User: How can a binder cover exposed hydrophobic side chains when polar groups and charges lie right beside them? That is the problem posed by this site on a Burkholderiaceae protein, the transcriptional regulator AbiEi antitoxin N-terminal domain-containing protein.

The target is: MSNRTVQRLMQESRRGHPVDSGQLRQMGISVALAAHMVRSGWLQRLSQGVYLLTGDTPTRDGSIAYLTRRIAGLHVGGKTALAWQGVRHNIAFREKVVLWGQKPYRIPSWVGQHLAYSFQTTSLFDNDLPYDRGLKPLPAGDPEVKVSVPERAILELASDIGKGQSLEEASHLSAGLRNLRADVLDEFLGHCHRVKVIRLVRDLGREADFAWARGLQKHVERLGAGTRWSNQTKNGRITLKPE

The starting 77-residue minibinder is: MEERLREAKRRLREMGEGMSLEEVKRLFDRFLDEIPRLFEELKRSGPSGEEIKRFFRAFREVRDLFEEIIQRKKAQQ

Predicted starting complex, target first:
Amino acid sequence: MSNRTVQRLMQESRRGHPVDSGQLRQMGISVALAAHMVRSGWLQRLSQGVYLLTGDTPTRDGSIAYLTRRIAGLHVGGKTALAWQGVRHNIAFREKVVLWGQKPYRIPSWVGQHLAYSFQTTSLFDNDLPYDRGLKPLPAGDPEVKVSVPERAILELASDIGKGQSLEEASHLSAGLRNLRADVLDEFLGHCHRVKVIRLVRDLGREADFAWARGLQKHVERLGAGTRWSNQTKNGRITLKPE
Amino acid sequence: MEERLREAKRRLREMGEGMSLEEVKRLFDRFLDEIPRLFEELKRSGPSGEEIKRFFRAFREVRDLFEEIIQRKKAQQ
């Protein structure tokens, strides 16, 4: 085994960030060589094709960065995104990290051993909005960990109401959102095809008497103008009465 | 074995400020070249899993210090 190959691995691997076979190949480490490195004690295998330097342990950010490379659109969303941007400062307890992604994915069990998370793939937006709109790393955060901007995150929070997210907690979180950028929020709401979500965001902002909530009725009317909203789910039809 | 790495970290912290960027990079390369030999030496001693973990932890601490010094010196140029 070449000292240069080991040297590259040790120089380029980041603490707590698993590497996949593709990343190892870019370092000159074939699948066969990776298997040898596992047997010789340089690497541990976390799951098929996923490795970590021996003695290391996946971190929160390293686990999310791994998922970002495997899951289209993977990001931190909902109330976690709001909390990380100062709405609910210093969440020191082991609350689940709310993750969102474009498509279902079978997340390896080792992720759950090091990260409490929920994973949402609910479709919120039409196809005209790029899925990565409003997804950015935080300035002091891991560059491979994308986080929803607050204007997107409030829609994600609203989507979770009634699915394990209480209205009371969502109202508390929303009370910190006085300064949402109305034009950015309008963009997300204009592309949102879930009238439940639009109505909840409007109502959360109205409860707090925020300026940005006063212009949202047009988005509700766009989806429900003259017709009842209905949507078919796995468990049957959900109907919101006309307003 | 981890003690040798801790001593290397201490010396790097003491000397690194006075080294040029290129000198630090050369030292880092030598450090990385030595690690495979040190690990083979450790393996021949019949180490526990905890001893192996401590070796890699000590290695990462030295690597992180090298990277910190290099980034600081790049920012000065």
């Amino acid at each position: 085994m070449s000292n240069r190959t080991v040297q590259r691995l040790m120089q380029e691997s980041r603490r707590g960030h698993p590497v996949d076979s593709g990343q190892l190949r870019q370092m000159g480490i074939s699948v066969a060589l990776a298997a040898h490195m596992v047997r010789s004690g340089w690497l541990q295998r976390l799951s098929q094709g996923v490795y970590l330097l021996t003695g290391d342990t996946p971190t929160r950010d390293g686990s999310i960065a791994y998922l970002t490379r495997r899951i289209a659109g993977l990001h931190v969303g909902g109330k976690t995104a709001l909390a990380w941007q100062g709405v609910r400062h210093n969440i020191a307890f082991r609350e689940k990290v709310v993750l969102w992604g474009q498509k279902p994915y079978r997340i390896p069990s080792w992720v759950g051993q090091h990260l409490a998370y929920s994973f949402q793939t609910t479709s919120l937006f039409d196809n005209d909005l790029p899925y990565d709109r409003g997804l950015k790393p935080l300035p002091a955060g891991d560059p491979e960990v994308k986080v929803s901007v607050p204007e997107r995150a409030i829609l994600e929070l609203a989507s979770d109401i009634g699915k394990g997210q209480s209205l009371e907690e969502a109202s508390h979180l929303s009370a910190g959102l006085r300064n949402l950028r109305a034009d950015v929020l309008d963009e997300f709401l204009g592309h949102c095809h879930r009238v439940k979500v639009i109505r909840l965001v409007r109502d959360l902002g109205r409860e707090a008497d925020f300026a940005w909530a006063r212009g949202l009725q047009k988005h509700v009317e766009r989806l429900g103008a003259g017709t009842r909203w209905s949507n078919q789910t796995k468990n049957g039809r959900i109907t919101l009465k006309p307003e | 074995m981890e003690e040798r790495l801790r001593e290397a970290k201490r010396r790097l912290r003491e000397m690194g400020e006075g080294m040029s960027l290129e000198e630090v990079k050369r030292l880092f390369d030598r450090f990385l070249d030595e690690i495979p030999r040190l690990f083979e030496e450790l393996k021949r001693s019949g180490p526990s899993g905890e001893e192996i973990k401590r070796f890699f932890r000590a290695f990462r601490e030295v690597r992180d210090l090298f990277e910190e010094i290099i980034q600081r010196k790049k920012a000065q140029q």

Reply: The binder meets it with its second and third helices. All structures and binding outcomes here are computed, not measured. Each step modifies the incumbent, the best binder so far, and is compared with it.

User: In helix 2, L32 rests against target Q7 and Q11. Is L to S at position 32 worth keeping?

Reply: No, predicted binding declines, and no reliable bound arrangement emerges. Serine is probably too small to replace leucine's packing.

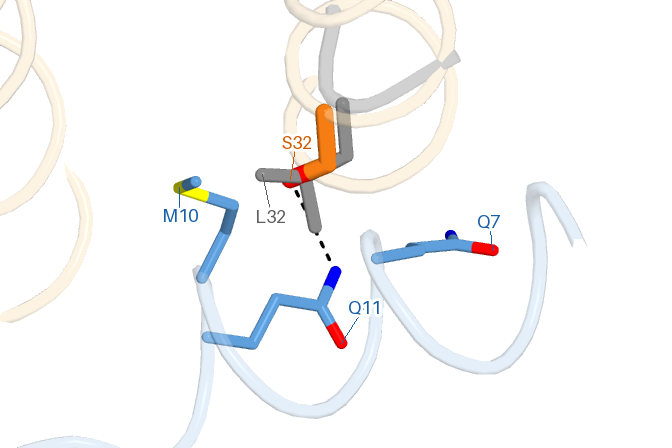
L to S at position 32, with the old side chain gray, the new orange, and target Q7, M10 and Q11 blue. In every panel, a dashed line is a polar contact in that particular model; the description keeps to bonds found in a majority of the models.

User: In helix 3, R63 hydrogen-bonds to target S13 and the backbone of M10 and S13. Does R to H at position 63 improve the binder?

Reply: It appears not; modelled binding worsens and placement becomes uncertain. Histidine may not reach those backbone groups.

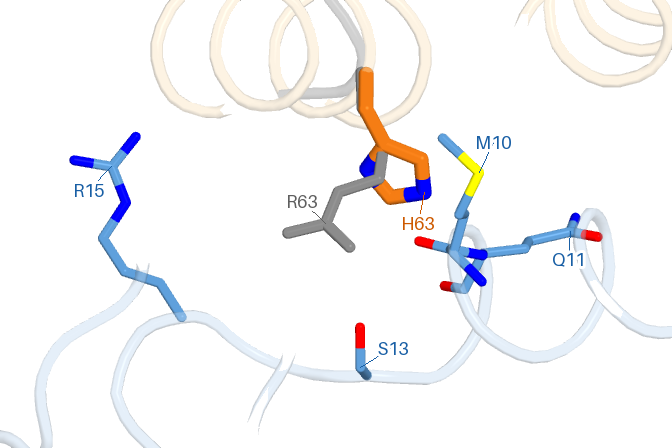
R to H at position 63, overlaid on the earlier pose near target M10 and S13.

User: F28 touches target Q11, and I52 grazes target T54. After F to Y at position 28 and I to F at position 52, is binding more or less avid?

Reply: Less avid, the prediction suggests. Without a dependable structure, neither substitution can be singled out.

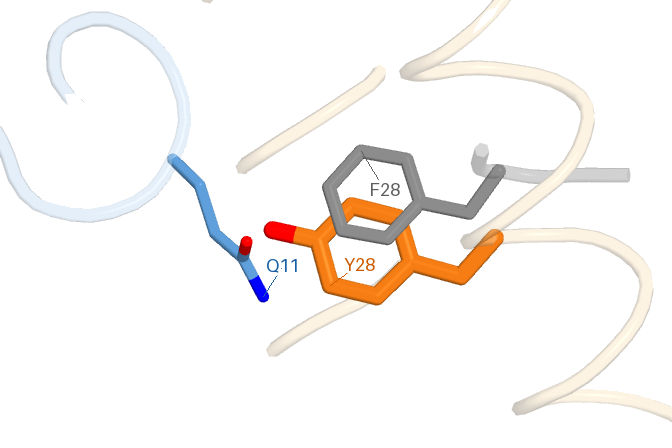
F to Y at position 28, beside target Q11.

User: F59 lies against target M10 and L53, while R63 bonds to the target backbone. Do F to D at position 59 and R to E at position 63 improve or spoil binding?

Reply: They are predicted to spoil it badly, leaving no trustworthy pose. Carboxylates plausibly suit neither a hydrophobic patch nor backbone carbonyls.

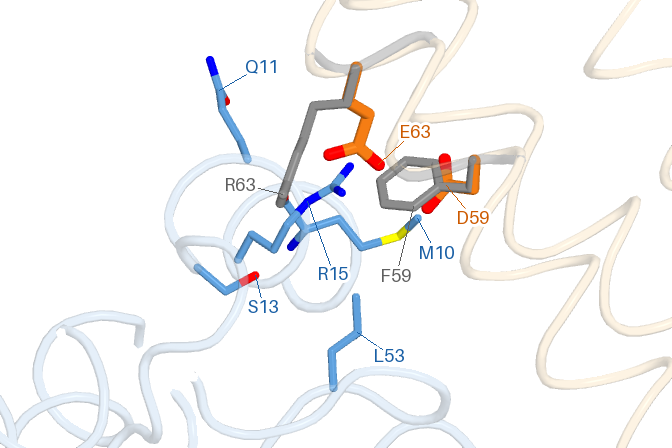
F to D at position 59 and R to E at position 63, overlaid on the earlier pose near target M10, S13 and L53.

User: R60 bonds to the target's G55 backbone, touching D56 and lying near R15. Does R to F at position 60 reduce the hold?

Reply: No, the predicted hold becomes firmer, making this the incumbent. F60 lies against target R15, L53 and D56, probably replacing charge repulsion with packing.

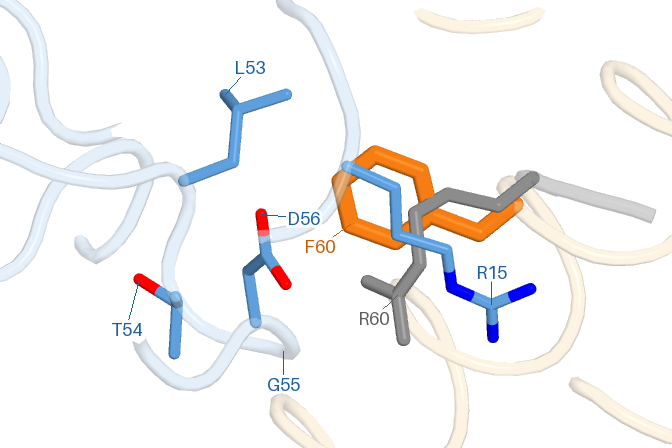
R to F at position 60, among target R15, L53, G55 and D56.

User: K43, in helix 2, now only brushes target S40. Is K to E at position 43 worth adopting?

Reply: Yes, computed binding improves, so it stays. The binder shifts, E43 meets target W42, and F39 gains target V6. The benefit may come from this reseating.

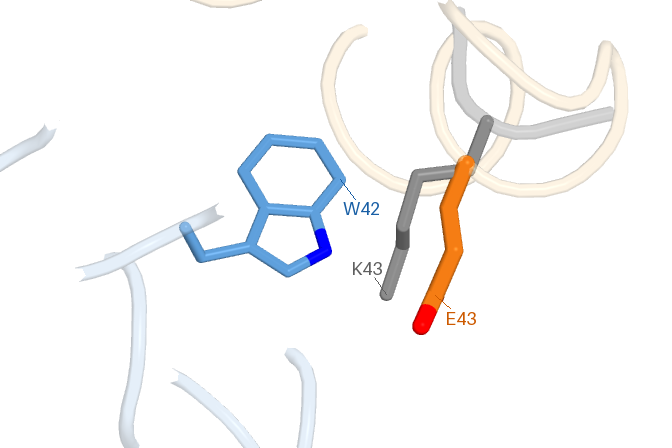
K to E at position 43 near target W42, with the old binder overlaid on the new pose.

User: F59 touches target M10, and E67 has no steady partner. Is the binder improved by F to G at position 59 and E to R at position 67?

Reply: It appears so in the prediction, and both carry forward. G59 hardly reaches M10, but R67 bonds to the target's Q11 backbone. That bond may offset lost packing, though the effects are not separated.

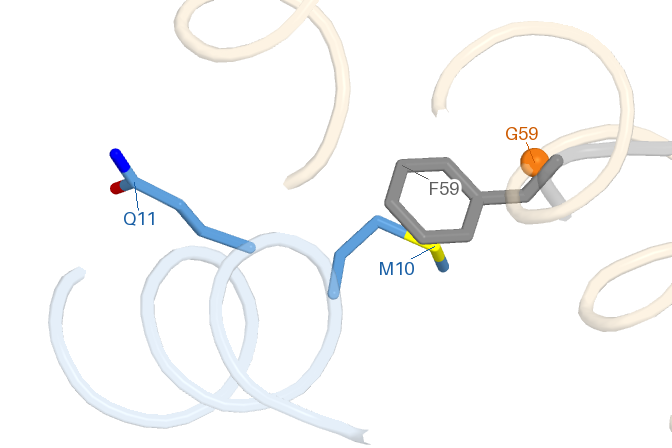
F to G at position 59, near target M10 and Q11.

User: F39 contacts target M1, V6 and W42, and R63 still bonds to the target backbone. Is binding more or less avid after F to W at position 39 and R to N at position 63?

Reply: Far less avid, by prediction, with no credible placement. Tryptophan could crowd its neighbours, or asparagine could fall short.

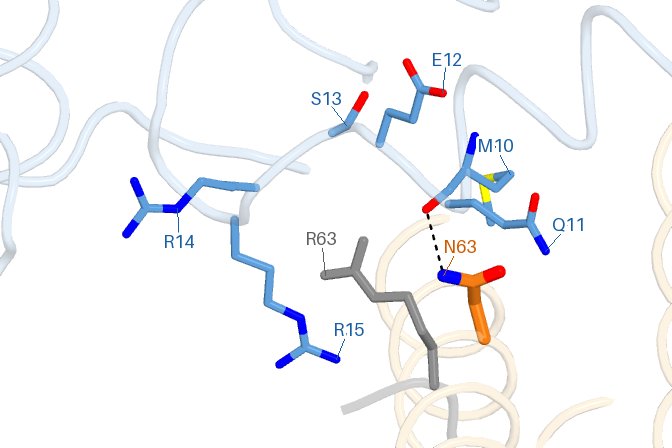
R to N at position 63, beside target M10 through R15.

User: E43 now skims target W42, F56 covers target W42, L53 and T54, and D64 pairs with target R15. Do E to Q at position 43, F to Y at position 56 and D to S at position 64 help or spoil binding?

Reply: They severely spoil modelled binding, and the pose is unresolved. A buried hydroxyl or the lost salt bridge could be responsible.

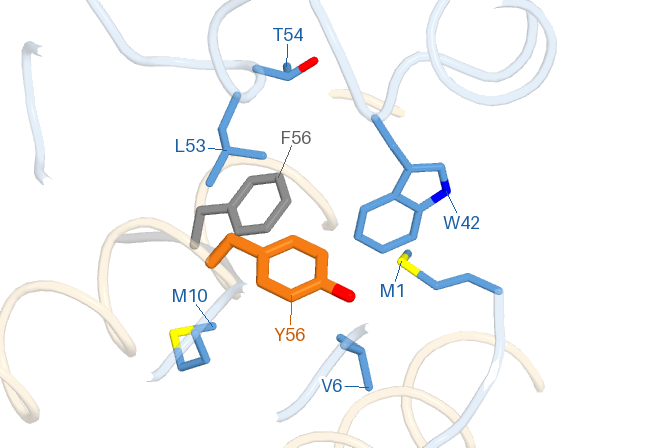
F to Y at position 56, overlaid on the earlier pose near target W42, L53 and T54.

User: R63 bonds to the backbone of target M10 and S13. Does R to Q at position 63 alone loosen the hold?

Reply: Yes, the predicted hold is greatly reduced. The binder shifts, and Q63 merely grazes target M10 and R15. Losing the backbone bonds is the likely cost.

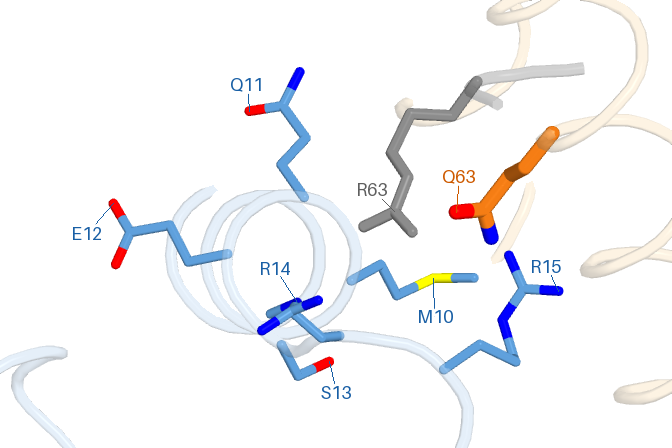
R to Q at position 63, beside target M10 through R15.

User: F60 contacts target M10, S13, R15 and L53, while E61 brushes R15. Are F to Y at position 60 and E to R at position 61 worth keeping?

Reply: No, computed binding declines sharply. In a shifted pose, Y60 bonds to the target's T54 backbone, but R61 sits near target R15. Repulsion may contribute.

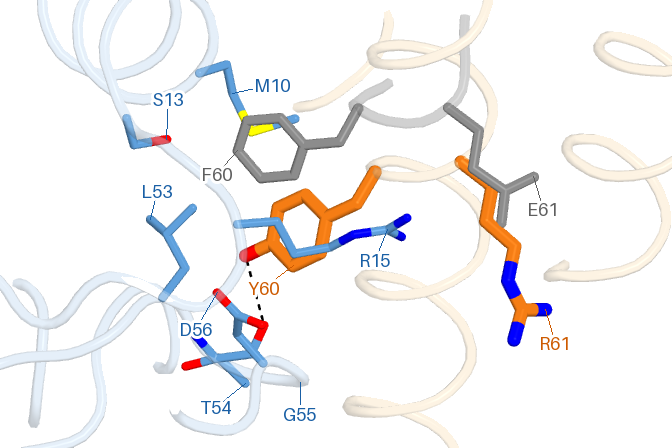
F to Y at position 60 and E to R at position 61, near target R15, L53 and T54.

User: K53 lies on target T54 and G55, and G59 scarcely meets target M10. Do K to R at position 53 and G to A at position 59 improve the binder?

Reply: Apparently not; predicted binding is much worse. Both positions keep their contacts, which leaves the drop largely unexplained, although F39 loses target M1 and V6.

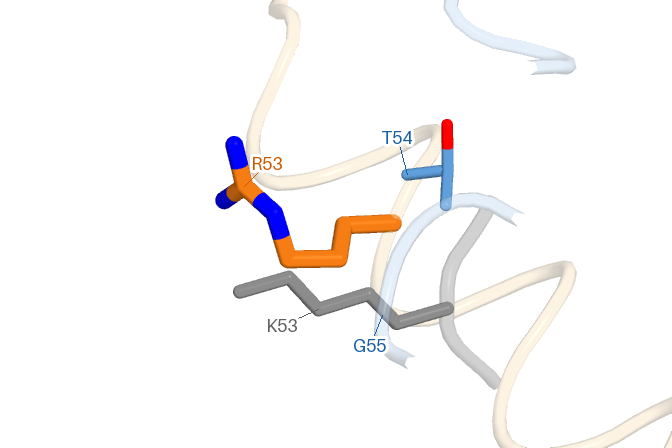
K to R at position 53, beside target T54 and G55.

User: G59 grazes target M10, E61 grazes target R15, and R63 holds the target backbone. After G to F at position 59, E to D at position 61 and R to Q at position 63, is binding more or less avid?

Reply: More avid, as modelled, giving a new incumbent. F59 covers M10, D61 forms a salt bridge with R15, and Q63 bonds to the target's S13 backbone. Glutamine lacks that bond when introduced alone, so its value seems to depend on its neighbours.

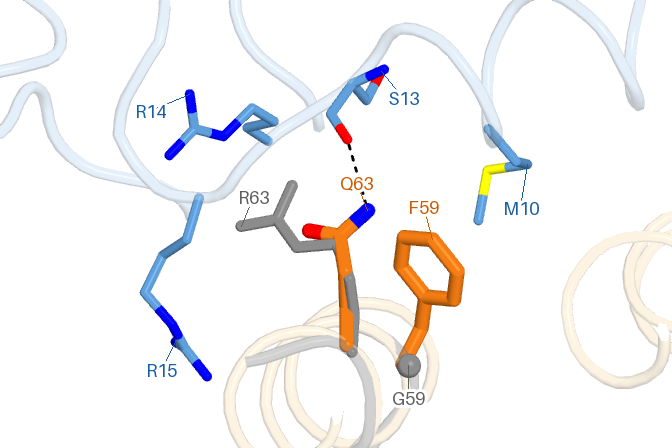
R to Q at position 63 and G to F at position 59 near target M10 and S13, with the old binder overlaid on the new pose.

User: D33 hydrogen-bonds to target Q7, E40 skims target N3, and K53 touches target T54 and G55. Do D to S at position 33, E to Y at position 40 and K to S at position 53 improve or spoil binding?

Reply: They improve predicted binding and are retained. The new side chains make little contact, so the gain may be indirect: P36 regains target V6, and Q63 adds a bond to the target's M10 backbone.

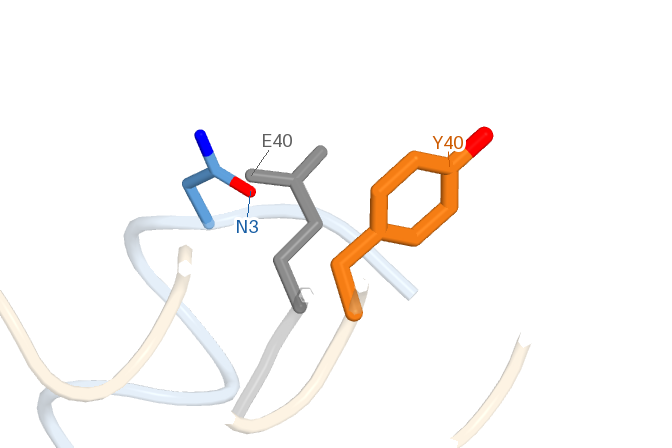
E to Y at position 40, with target N3.

User: E43 rests on target W42, and F59 on target M10. Do E to Q at position 43 and F to M at position 59 weaken the hold?

Reply: Yes, the expected hold is reduced. The binder moves, Q43 bonds to the target's S40 backbone, and M59 finds no steady partner. Poorer coverage of target M10 may explain it.

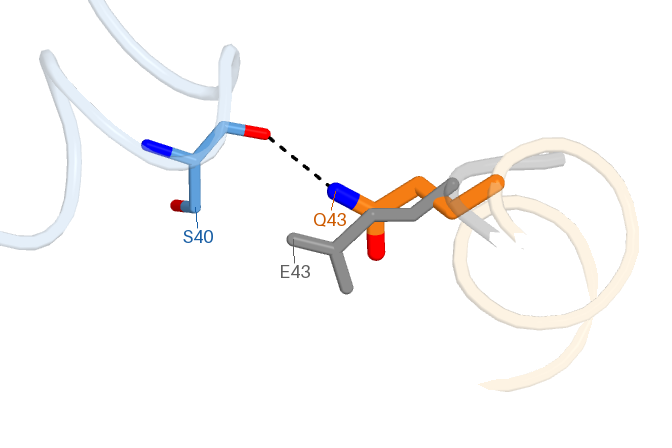
E to Q at position 43 near target S40, with the old binder overlaid on the new pose.

User: Binder L42 touches target W42, R57 skims target R15 and G55, and F59 covers target M10. Are L to F at position 42, R to K at position 57 and F to D at position 59 worth adopting?

Reply: No, predicted binding falls steeply. F42 and D59 keep the same partners and K57 brushes R15, but Q63 loses its bond to target S13. Placing a charge against methionine is a plausible cost.

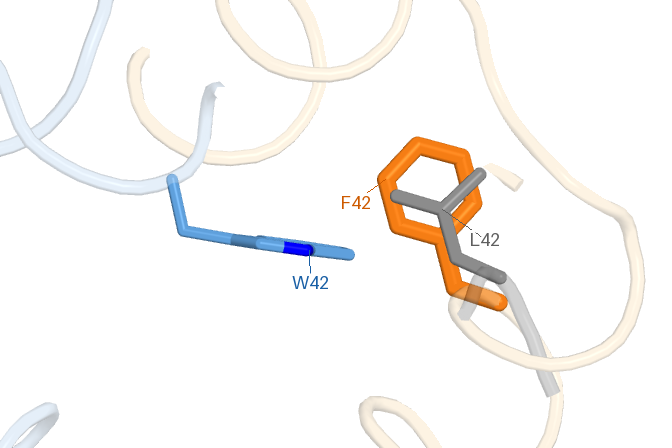
L to F at binder position 42, beside target W42.

User: Which design comes out best?

Reply: The incumbent from step 14, predicted to bind far better than the start, with a confidently modelled interface. It carries S33, Y40, E43, S53, F60, D61, Q63 and R67.

Its sequence is: MEERLREAKRRLREMGEGMSLEEVKRLFDRFLSEIPRLFYELERSGPSGEEISRFFRAFFDVQDLFREIIQRKKAQQ

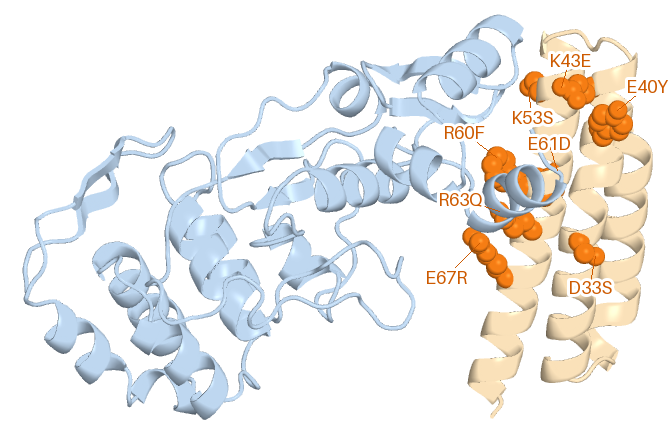
The final complex, with the target pale blue, the binder pale orange, and side chains that differ from the start as orange spheres.

User: What does this target want from a binder?

Reply: The predictions favor hydrophobic side chains at the centre. Binder L32, I35 and P36 line the target's first helix, F39, L42, I52 and F56 surround target W42, and F60 does better than arginine beside target R15. F59 covers target M10, although glycine is tolerated there in one combination.

At the edges, they favor glutamate over lysine at binder position 43, acids at 61 and 64 facing target R15, and a donor at 63 that reaches the target's M10 and S13 backbone. That donor can be arginine or, with suitable neighbours, glutamine.

They disfavor serine at 32 and histidine at 63. Aspartate at 59, arginine at 61 and larger aromatics at 39 or 56 also look risky, though that evidence comes only from combined substitutions.